Hydrophobic and charged contacts between a minibinder and a tail terminator

The site on the tail terminator posed a mixed chemical problem: nonpolar side chains from its helices and an adjoining loop lay among carboxylates and arginines. A binder had to cover the hydrophobic surface while leaving those charges either paired or solvated. The starting design was a helical minibinder of 63 residues.

Target sequence: MMITRKTPFAPGAARELLRSTPEFMELVGDDPQRITTRELPDPLRGPCVTIYTGVNRRQNIELSKPRLIVSVWVPAAEILVDQGIDMDPEELSWDVADLAGRIFDRHRQMGRGGGFEFRGVTWRSEWDAGPTTMVDRERGAESPLYRSVIEILMKVGSGPR

Starting binder sequence: SEEEALEIYRAAKSRYLRDYREARSGGGSRRARRRAERSDDELLRALAQLFRAYRERRRRENQ

Co-folded model of the target and the binder:
């Protein structure tokens, strides 16, 4: 189990790192399903996070260094107000994405508790780009979704042995 | 309260943005980076507390 020939699932590792951070979970309503490697929850009632592999996985010839696209999605102000959240949705998406980036960046070094474990594999992560804020009108029914994106570089620790 | 939590969050965000800017400036020192890391932790905690306050109020309203 600790040593495997299977390609490690980097998006899952990133997802579990965020899910294991209690303060971050508060931002997503303490709902693990709001941090997903699959489809965005519908409807959105507050911040949600999607984690996908970067474009053209083949460009990352070193399979131990996958690039992840981590997006924070926030619904329009009307929906936030209905949930009792008195904050600007664009700014909120940026703040949550920035904080997620910092959580990932804490794990850039192995030797100072920097790595984290997921399914028997030690991972490192570092914040590479963003946040970049944009508006998504395709997923918003009557109002847009506010999206902030960061890029994370992941690295699998090569286990000795 | 929510109002207190919001003020704490805005103050923490202000400090974080200042510390982050200083950590990024040319010659970003080890001390400046560590200060930005502490400000980042404070901001995360402040925003988390604010969201907890929002959730608690909503829970009370639903009872």
């Amino acid at each position: 189990m600790m040593i495997t020939r299977k390609t490690p699932f980097a998006p899952g590792a990133a997802r579990e790192l965020l899910r294991s951070t209690p303060e971050f979970m508060e931002l997503v309503g303490d709902d693990p399903q709001r941090i997903t490697t699959r489809e965005l929850p519908d409807p959105l009632r507050g911040p949600c996070v999607t984690i996908y592999t970067g474009v053209n996985r083949r460009q990352n010839i070193e399979l131990s260094k996958p690039r992840l696209i981590v997006s924070v999605w926030v619904p329009a102000a009307e929906i936030l107000v209905d949930q009792g959240i008195d904050m600007d949705p664009e700014e909120l998406s940026w703040d949550v994405a920035d904080l997620a980036g910092r959580i990932f960046d804490r794990h850039r070094q192995m030797g100072r508790g920097g790595g984290f474990e997921f399914r028997g594999v030690t991972w490192r992560s570092e914040w590479d780009a963003g946040p970049t804020t944009m508006v998504d009108r395709e997923r918003g029914a009557e109002s847009p979704l506010y999206r902030s994106v960061i890029e994370i570089l992941m690295k699998v620790g090569s286990g000795p042995r | 309260s929510e109002e207190e939590a919001l003020e704490i969050y805005r103050a923490a965000k202000s400090r974080y943005l200042r510390d982050y800017r200083e950590a990024r400036s040319g010659g970003g020192s080890r001390r400046a980076r560590r200060r930005a890391e502490r400000s980042d932790d404070e901001l995360l905690r402040a925003l988390a507390q604010l969201f907890r306050a929002y959730r608690e109020r909503r829970r009370r309203e639903n009872q």

All structures were computer models, and every effect on binding was predicted from them rather than measured. Each mutant was compared with the parent sequence, the best binder at that point. Residues belong to the binder unless assigned to the target.

1. Y54R replaced a tyrosine on the second helix that rested against target loop residues G84 and I85. Against the parent sequence, the mutant lost on predicted affinity. It could not be placed reliably on the target, possibly because a charged group suited this largely nonpolar patch poorly.

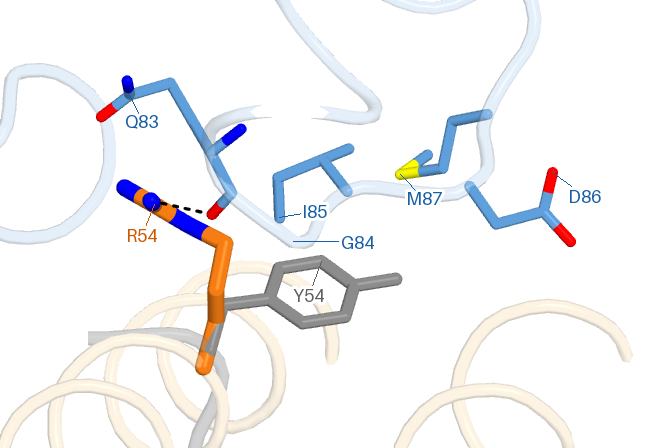
Y54R beside target Q83, G84, I85, D86 and M87, with the old side chain gray, the new one orange and target residues blue. These views use one predicted model apiece and draw its polar contacts as dashes; the text counts only contacts that most of the models share.

2. F51I removed a ring that contacted target L27, P47, I85 and L92. The mutation was predicted to be detrimental to binding. Isoleucine retained only target I85, and the salt bridge from R55 to target E26 disappeared, although L47, L50 and Y54 gained contacts. The shorter, β-branched side chain probably could not reach far enough into the patch.

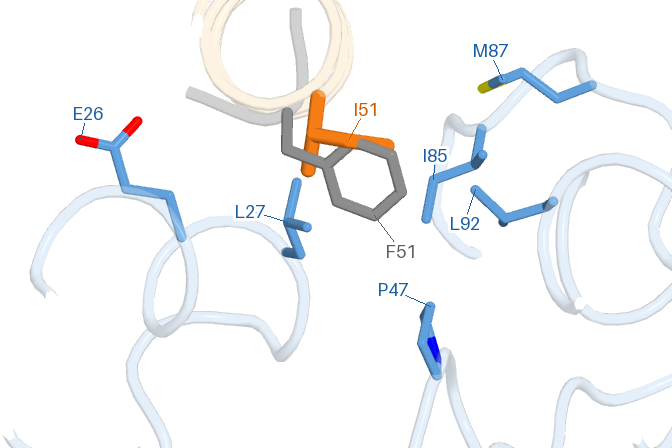
F51I among target E26, L27, P47, I85, M87 and L92.

3. L50K/F51I/R58A altered the same ring, a leucine grazing target M87 and an arginine lying against target Q83. It yielded a binder expected to grip far less firmly. No dependable binding geometry emerged. A charge beside the hydrophobic patch may have compounded the cost of F51I, but the effects were not separated.

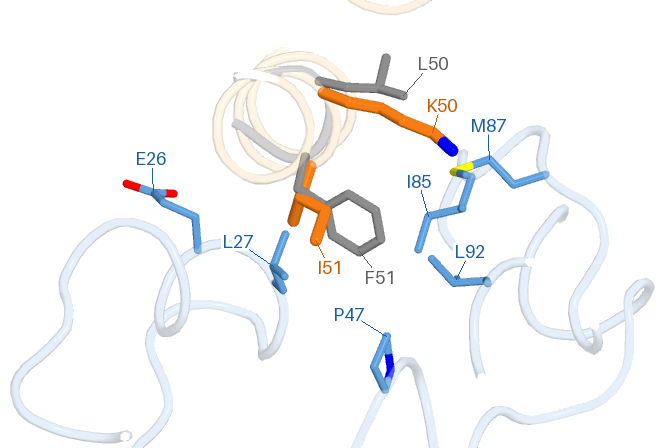
F51I and L50K, with the mutant superimposed on the parent's pose, near target E26, L27, P47, I85, M87 and L92.

4. A48M/F51L/R55K changed an alanine against target E23 and E26, the F51 ring, and the arginine paired with target E26. Relative to the parent sequence, the mutant was predicted to bind far worse. Its placement was uncertain. Crowding at position 48 was one possible cause, though no single mutation could be blamed.

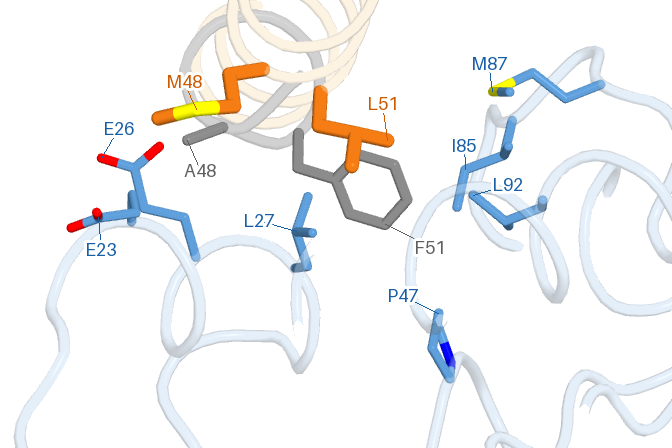
F51L and A48M with target E23, E26, L27, P47, I85, M87 and L92.

5. Y54W enlarged the ring lying on target G84 and I85. Predicted binding persisted essentially unchanged, and the mutation was not kept. Tryptophan additionally reached target D86 and M87, and R58 hydrogen-bonded to the backbone of target D82. These gains may have been offset as L47 left target M87 and E2 approached the like charge of target D86.

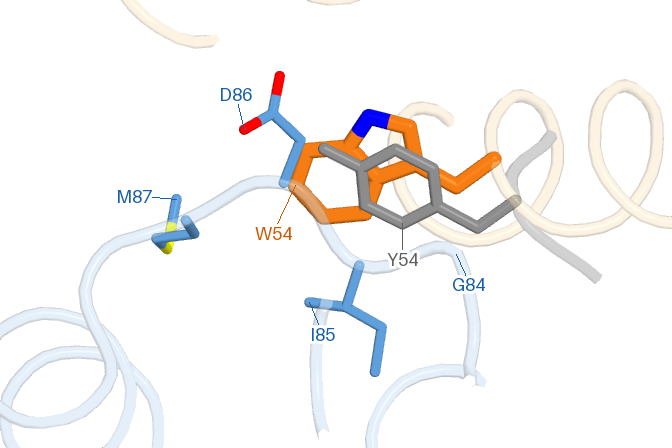
Y54W against target G84, I85, D86 and M87.

6. Y9E/D41E/R52N replaced a tyrosine that touched target M87 and hydrogen-bonded to target D95, along with the salt-bridge partners of target R106 and E26, respectively. The mutant lost heavily on computed affinity. No reliable complex was obtained. Repulsion between E9 and target D95 plausibly contributed, as could the removal of R52's charge.

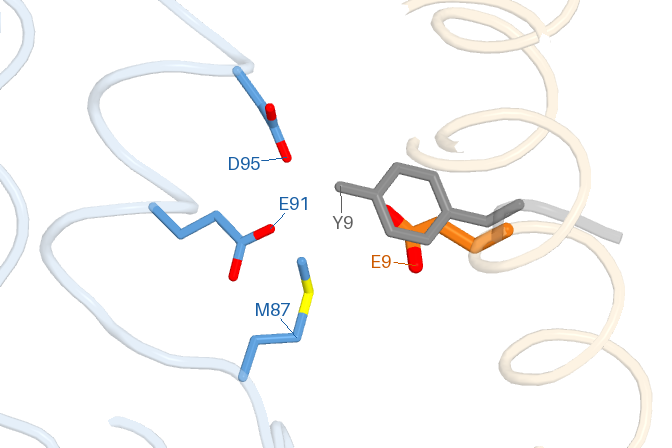
Y9E near target M87, E91 and D95.

7. R55L exchanged an arginine salt-bridged to target E26 for leucine. The mutation was predicted to harm binding. The model left the binder's position unsettled, but leucine could not have paired with the carboxylate, which suggested that the ion pair was useful.

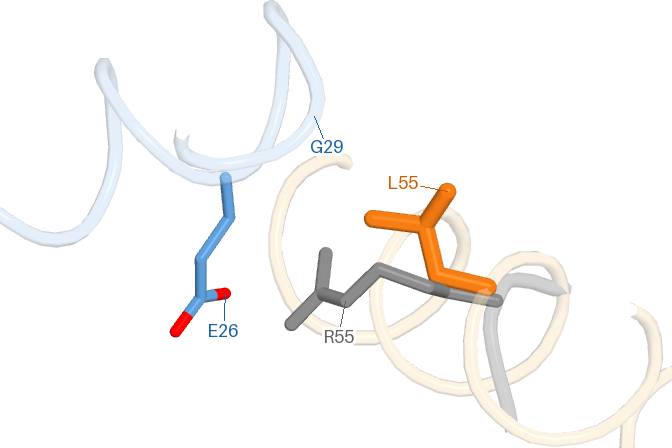
R55L beside target E26 and G29.

8. Y54Q put an amide in place of the ring covering target G84 and I85. The resulting binder was expected to grip far less firmly. It had no well-defined bound arrangement. Together with Y54R, this suggested that flexible polar side chains were poorly repaid for shedding water against the loop.

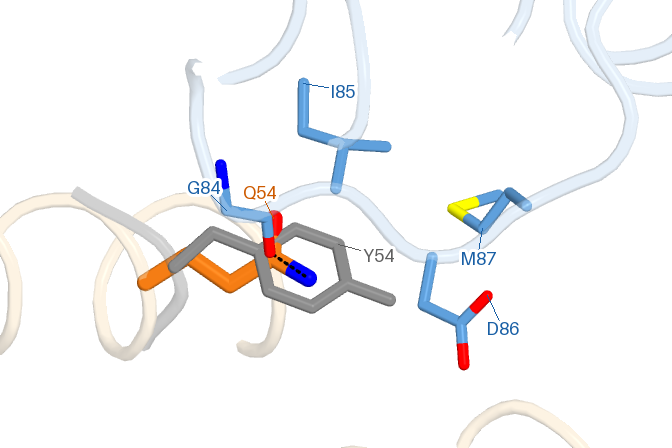
Y54Q with target G84, I85, D86 and M87.

9. Y9H shortened the first-helix residue that spanned target M87 and D95. Relative to the parent sequence, the mutant was predicted to bind worse. Histidine still touched the methionine but lost the hydrogen bond to the aspartate, probably because it lacked the reach of the tyrosine hydroxyl.

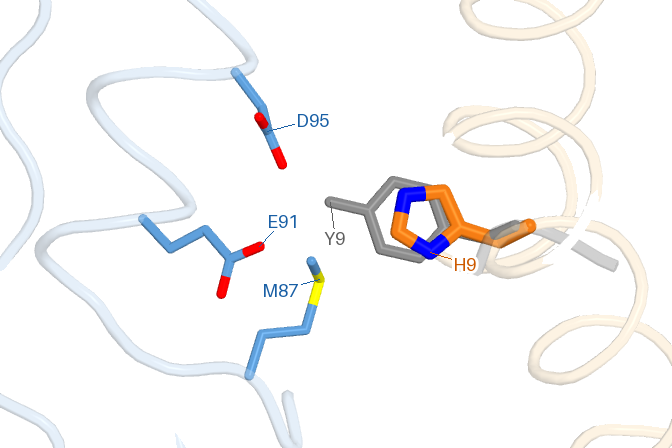
Y9H beside target M87, E91 and D95.

10. K13L/F51L/Y54V replaced the lysine bridging target E91 and D95 and both rings contacting target I85. Predicted binding deteriorated sharply. The interface could not be modelled with confidence. Losing ion pairs and aromatic surface together was a plausible cause, with the share of each unknown.

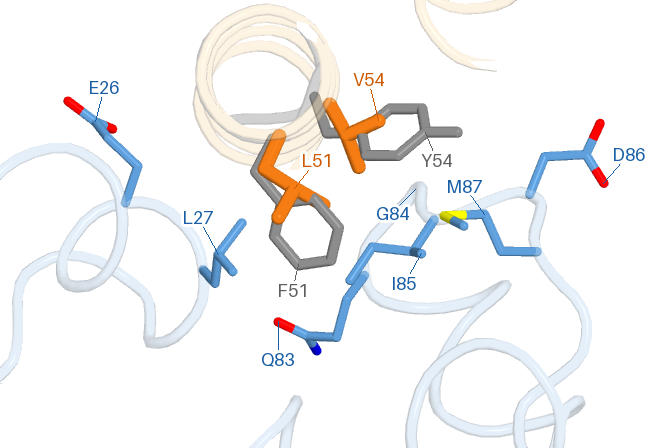
F51L and Y54V, with the mutant overlaid on the parent's pose, near target E26, L27, Q83, G84, I85, D86 and M87.

11. D40F replaced an aspartate that touched target R102 and paired with target R106, but also lay near the negative charge of target D98. The mutant won on predicted affinity and succeeded the starting design as the parent sequence. Phenylalanine lay against target L99, R102, I103 and R106, while Y16 lost its packing against target D98. Covering the aliphatic residues and arginine stems, with less charge repulsion, apparently outweighed the lost salt bridge.

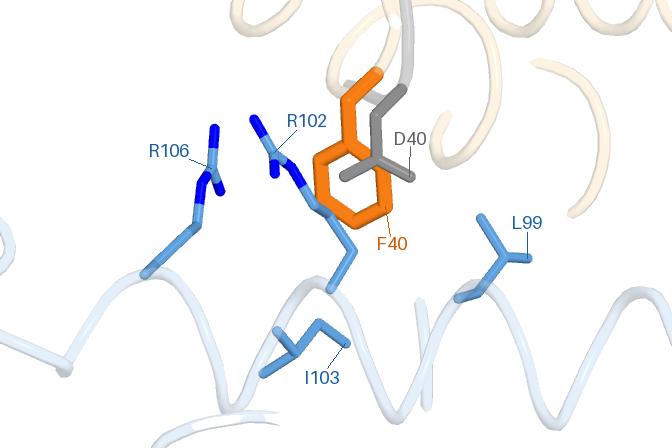
D40F among target L99, R102, I103 and R106.

12. F51M replaced a ring that now touched target L27, P47, I85, M87 and L92. The mutation was predicted to be roughly neutral for binding and was not retained. Methionine kept target L27, P47 and I85, while L47 gained target L99 and R55 gained target G29. Its unbranched chain probably supplied reach that isoleucine had lacked.

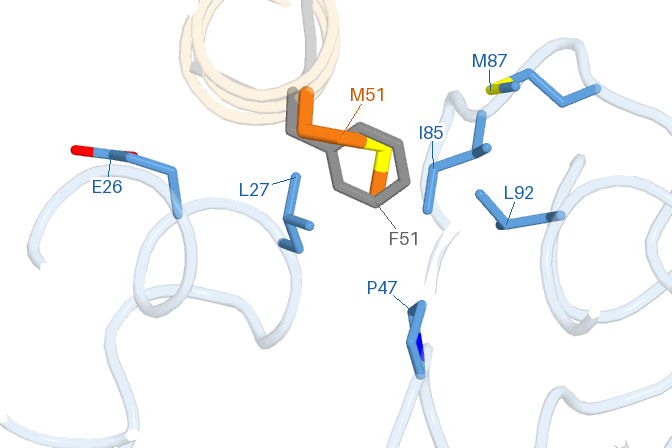
F51M with target E26, L27, P47, I85, M87 and L92.

13. Y54A truncated a tyrosine that, in this parent, lay along target G84 through M87 and hydrogen-bonded to the backbone of target D86. It yielded a binder expected to grip far more firmly and was carried forward. Alanine still touched target G84 and I85. L6 reached target M87 and Y20 hydrogen-bonded to target R102, while R57 lost its bond to the backbone of target G84. A small nonpolar residue may have let the helices settle better, although the contacts did not explain so large a gain.

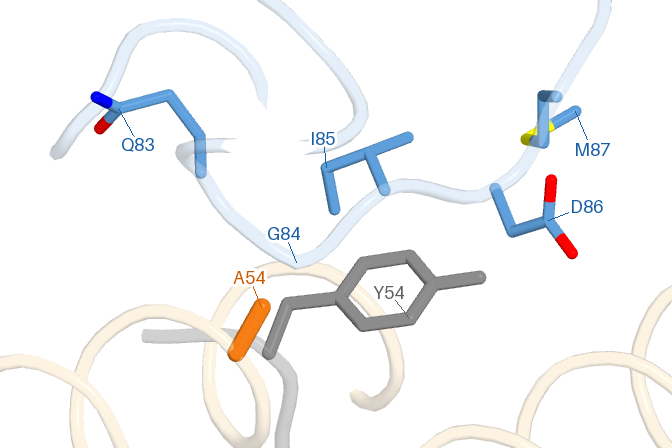
Y54A against target Q83, G84, I85, D86 and M87.

14. K13N removed the lysine salt-bridged to target E91 and D95. Relative to the parent sequence, the mutant was predicted to bind worse. Asparagine made no persistent contact with the target, presumably because it had neither the length nor the charge to engage those carboxylates.

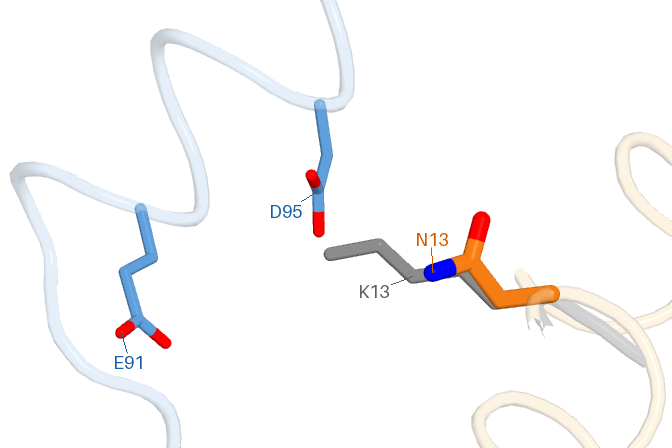
K13N opposite target E91 and D95.

15. L43F/R45S/F51L changed a leucine on target L99, an arginine brushing target E23, and the ring on target L27, P47, I85 and L92. Predicted binding improved, and all three mutations entered the parent sequence. F43 contacted target D95 and L99, S45 hydrogen-bonded to target E23, and L51 kept target L27 and I85. On the first helix, Y9, Y16 and L17 gained interactions with target D95, D98 and W94, respectively, while L6 left target M87. The benefit could not be assigned to one mutation, but F51L, previously seen only in unfavorable combinations, was evidently tolerated here.

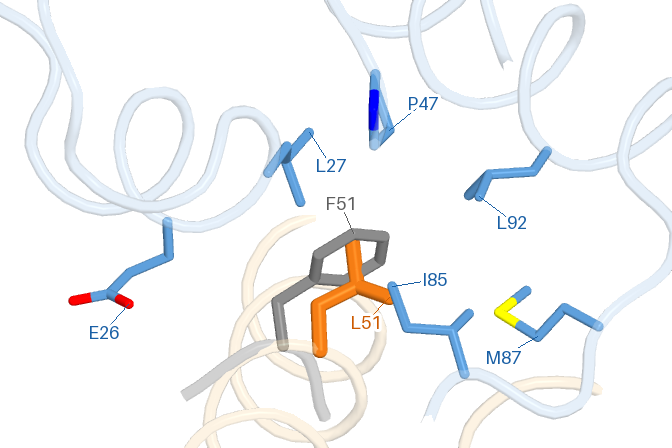
F51L among target E26, L27, P47, I85, M87 and L92.

16. F43Y/L44N/R55H altered the ring on target D95 and L99, a leucine against target E23, L27 and L99, and the arginine engaging target E26 and G29. Against the parent sequence, the mutant lost greatly on predicted affinity. No trustworthy placement was found. Polar groups in the hydrophobic center and loss of the arginine's ion pair could each have contributed.

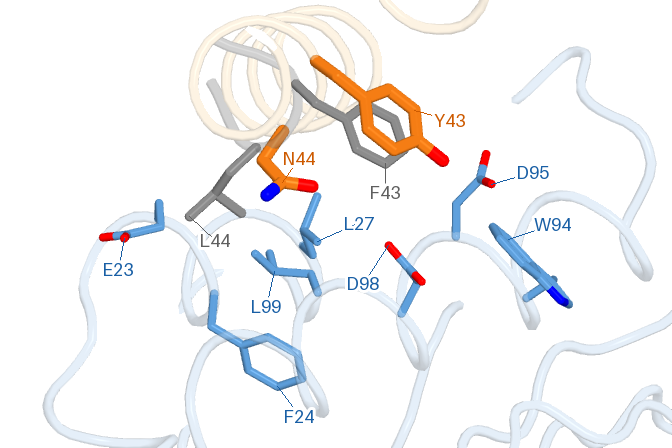
L44N and F43Y with target E23, F24, L27, W94, D95, D98 and L99.

17. F40D/S45R/L51F restored three starting residues, replacing the ring on target L99, R102, I103 and R106, the serine bonded to target E23, and the leucine on target L27 and I85. The combination was predicted to be detrimental to binding. D40 paired with target R106 but left target L99 and I103, R45 only skimmed target E23, and F51 regained target P47 and L92. L44, A54 and R55 also lost some packing. Given the earlier D40F result, removing F40 was a likely contributor, though it was not isolated here.

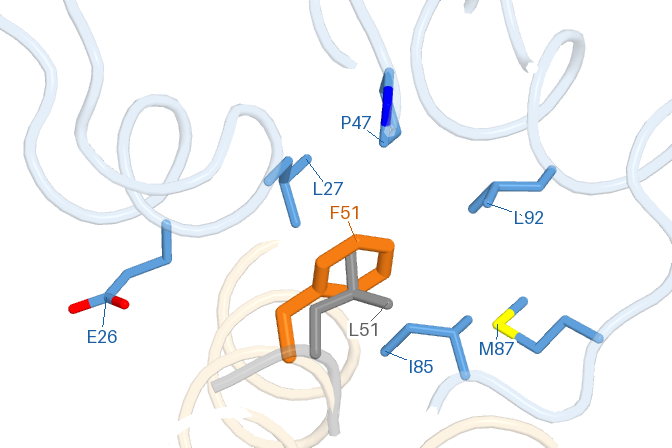
L51F beside target E26, L27, P47, I85, M87 and L92.

18. R58H replaced an arginine that touched target Q83 and engaged target D82 through a salt bridge and a backbone hydrogen bond. It yielded a binder expected to grip about as firmly, and was not adopted. Histidine preserved the hydrogen bond and the contact with target Q83, while the salt bridge vanished and A54 left target G84. This ion pair therefore seemed to contribute little.

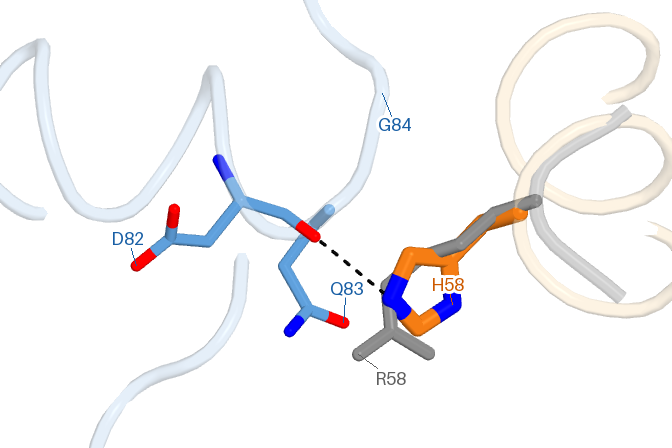
R58H near target D82, Q83 and G84.

The best design overall was mutant 15, which carried D40F/L43F/R45S/F51L/Y54A. Its interface was modelled with confidence, and it was predicted to bind far better than the starting design.

Final binder sequence: SEEEALEIYRAAKSRYLRDYREARSGGGSRRARRRAERSFDEFLSALAQLLRAARERRRRENQ

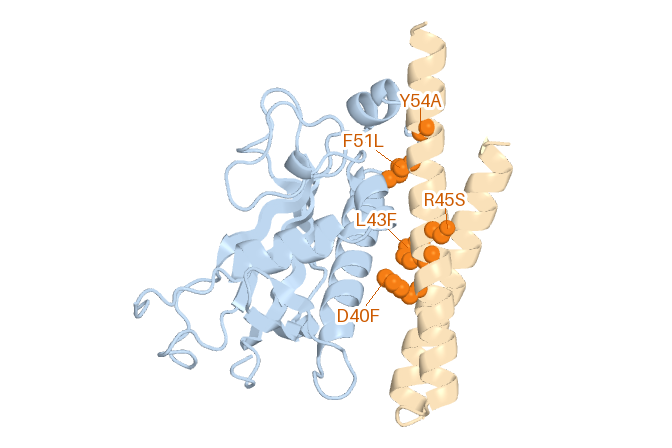
The whole final complex, with the target pale blue, the binder pale orange and side chains that differ from the start as orange spheres.

The predictions favored a continuous nonpolar face on the second helix. Phenylalanine at 40 covered target L99, I103 and the neighboring arginines, while F43, L44, L47 and L50 extended the coverage toward target L27, L92 and M87. Position 51 suited a hydrophobic side chain able to reach both target L27 and I85: phenylalanine, methionine or, in the final combination, leucine. Alanine was the most favorable residue tried at 54, against the target loop.

Around this face, the predictions favored long polar side chains matched to the target's acids: Y9 for target D95, K13 for target E91 and D95, and R55 for target E26. The charge at 58 appeared dispensable, and F43 and S45 were supported only as part of a combination. The changes to avoid were isoleucine at 51, arginine or glutamine at 54, shorter or neutral replacements for the partners of those acids and, on less direct evidence, polar groups within the hydrophobic face.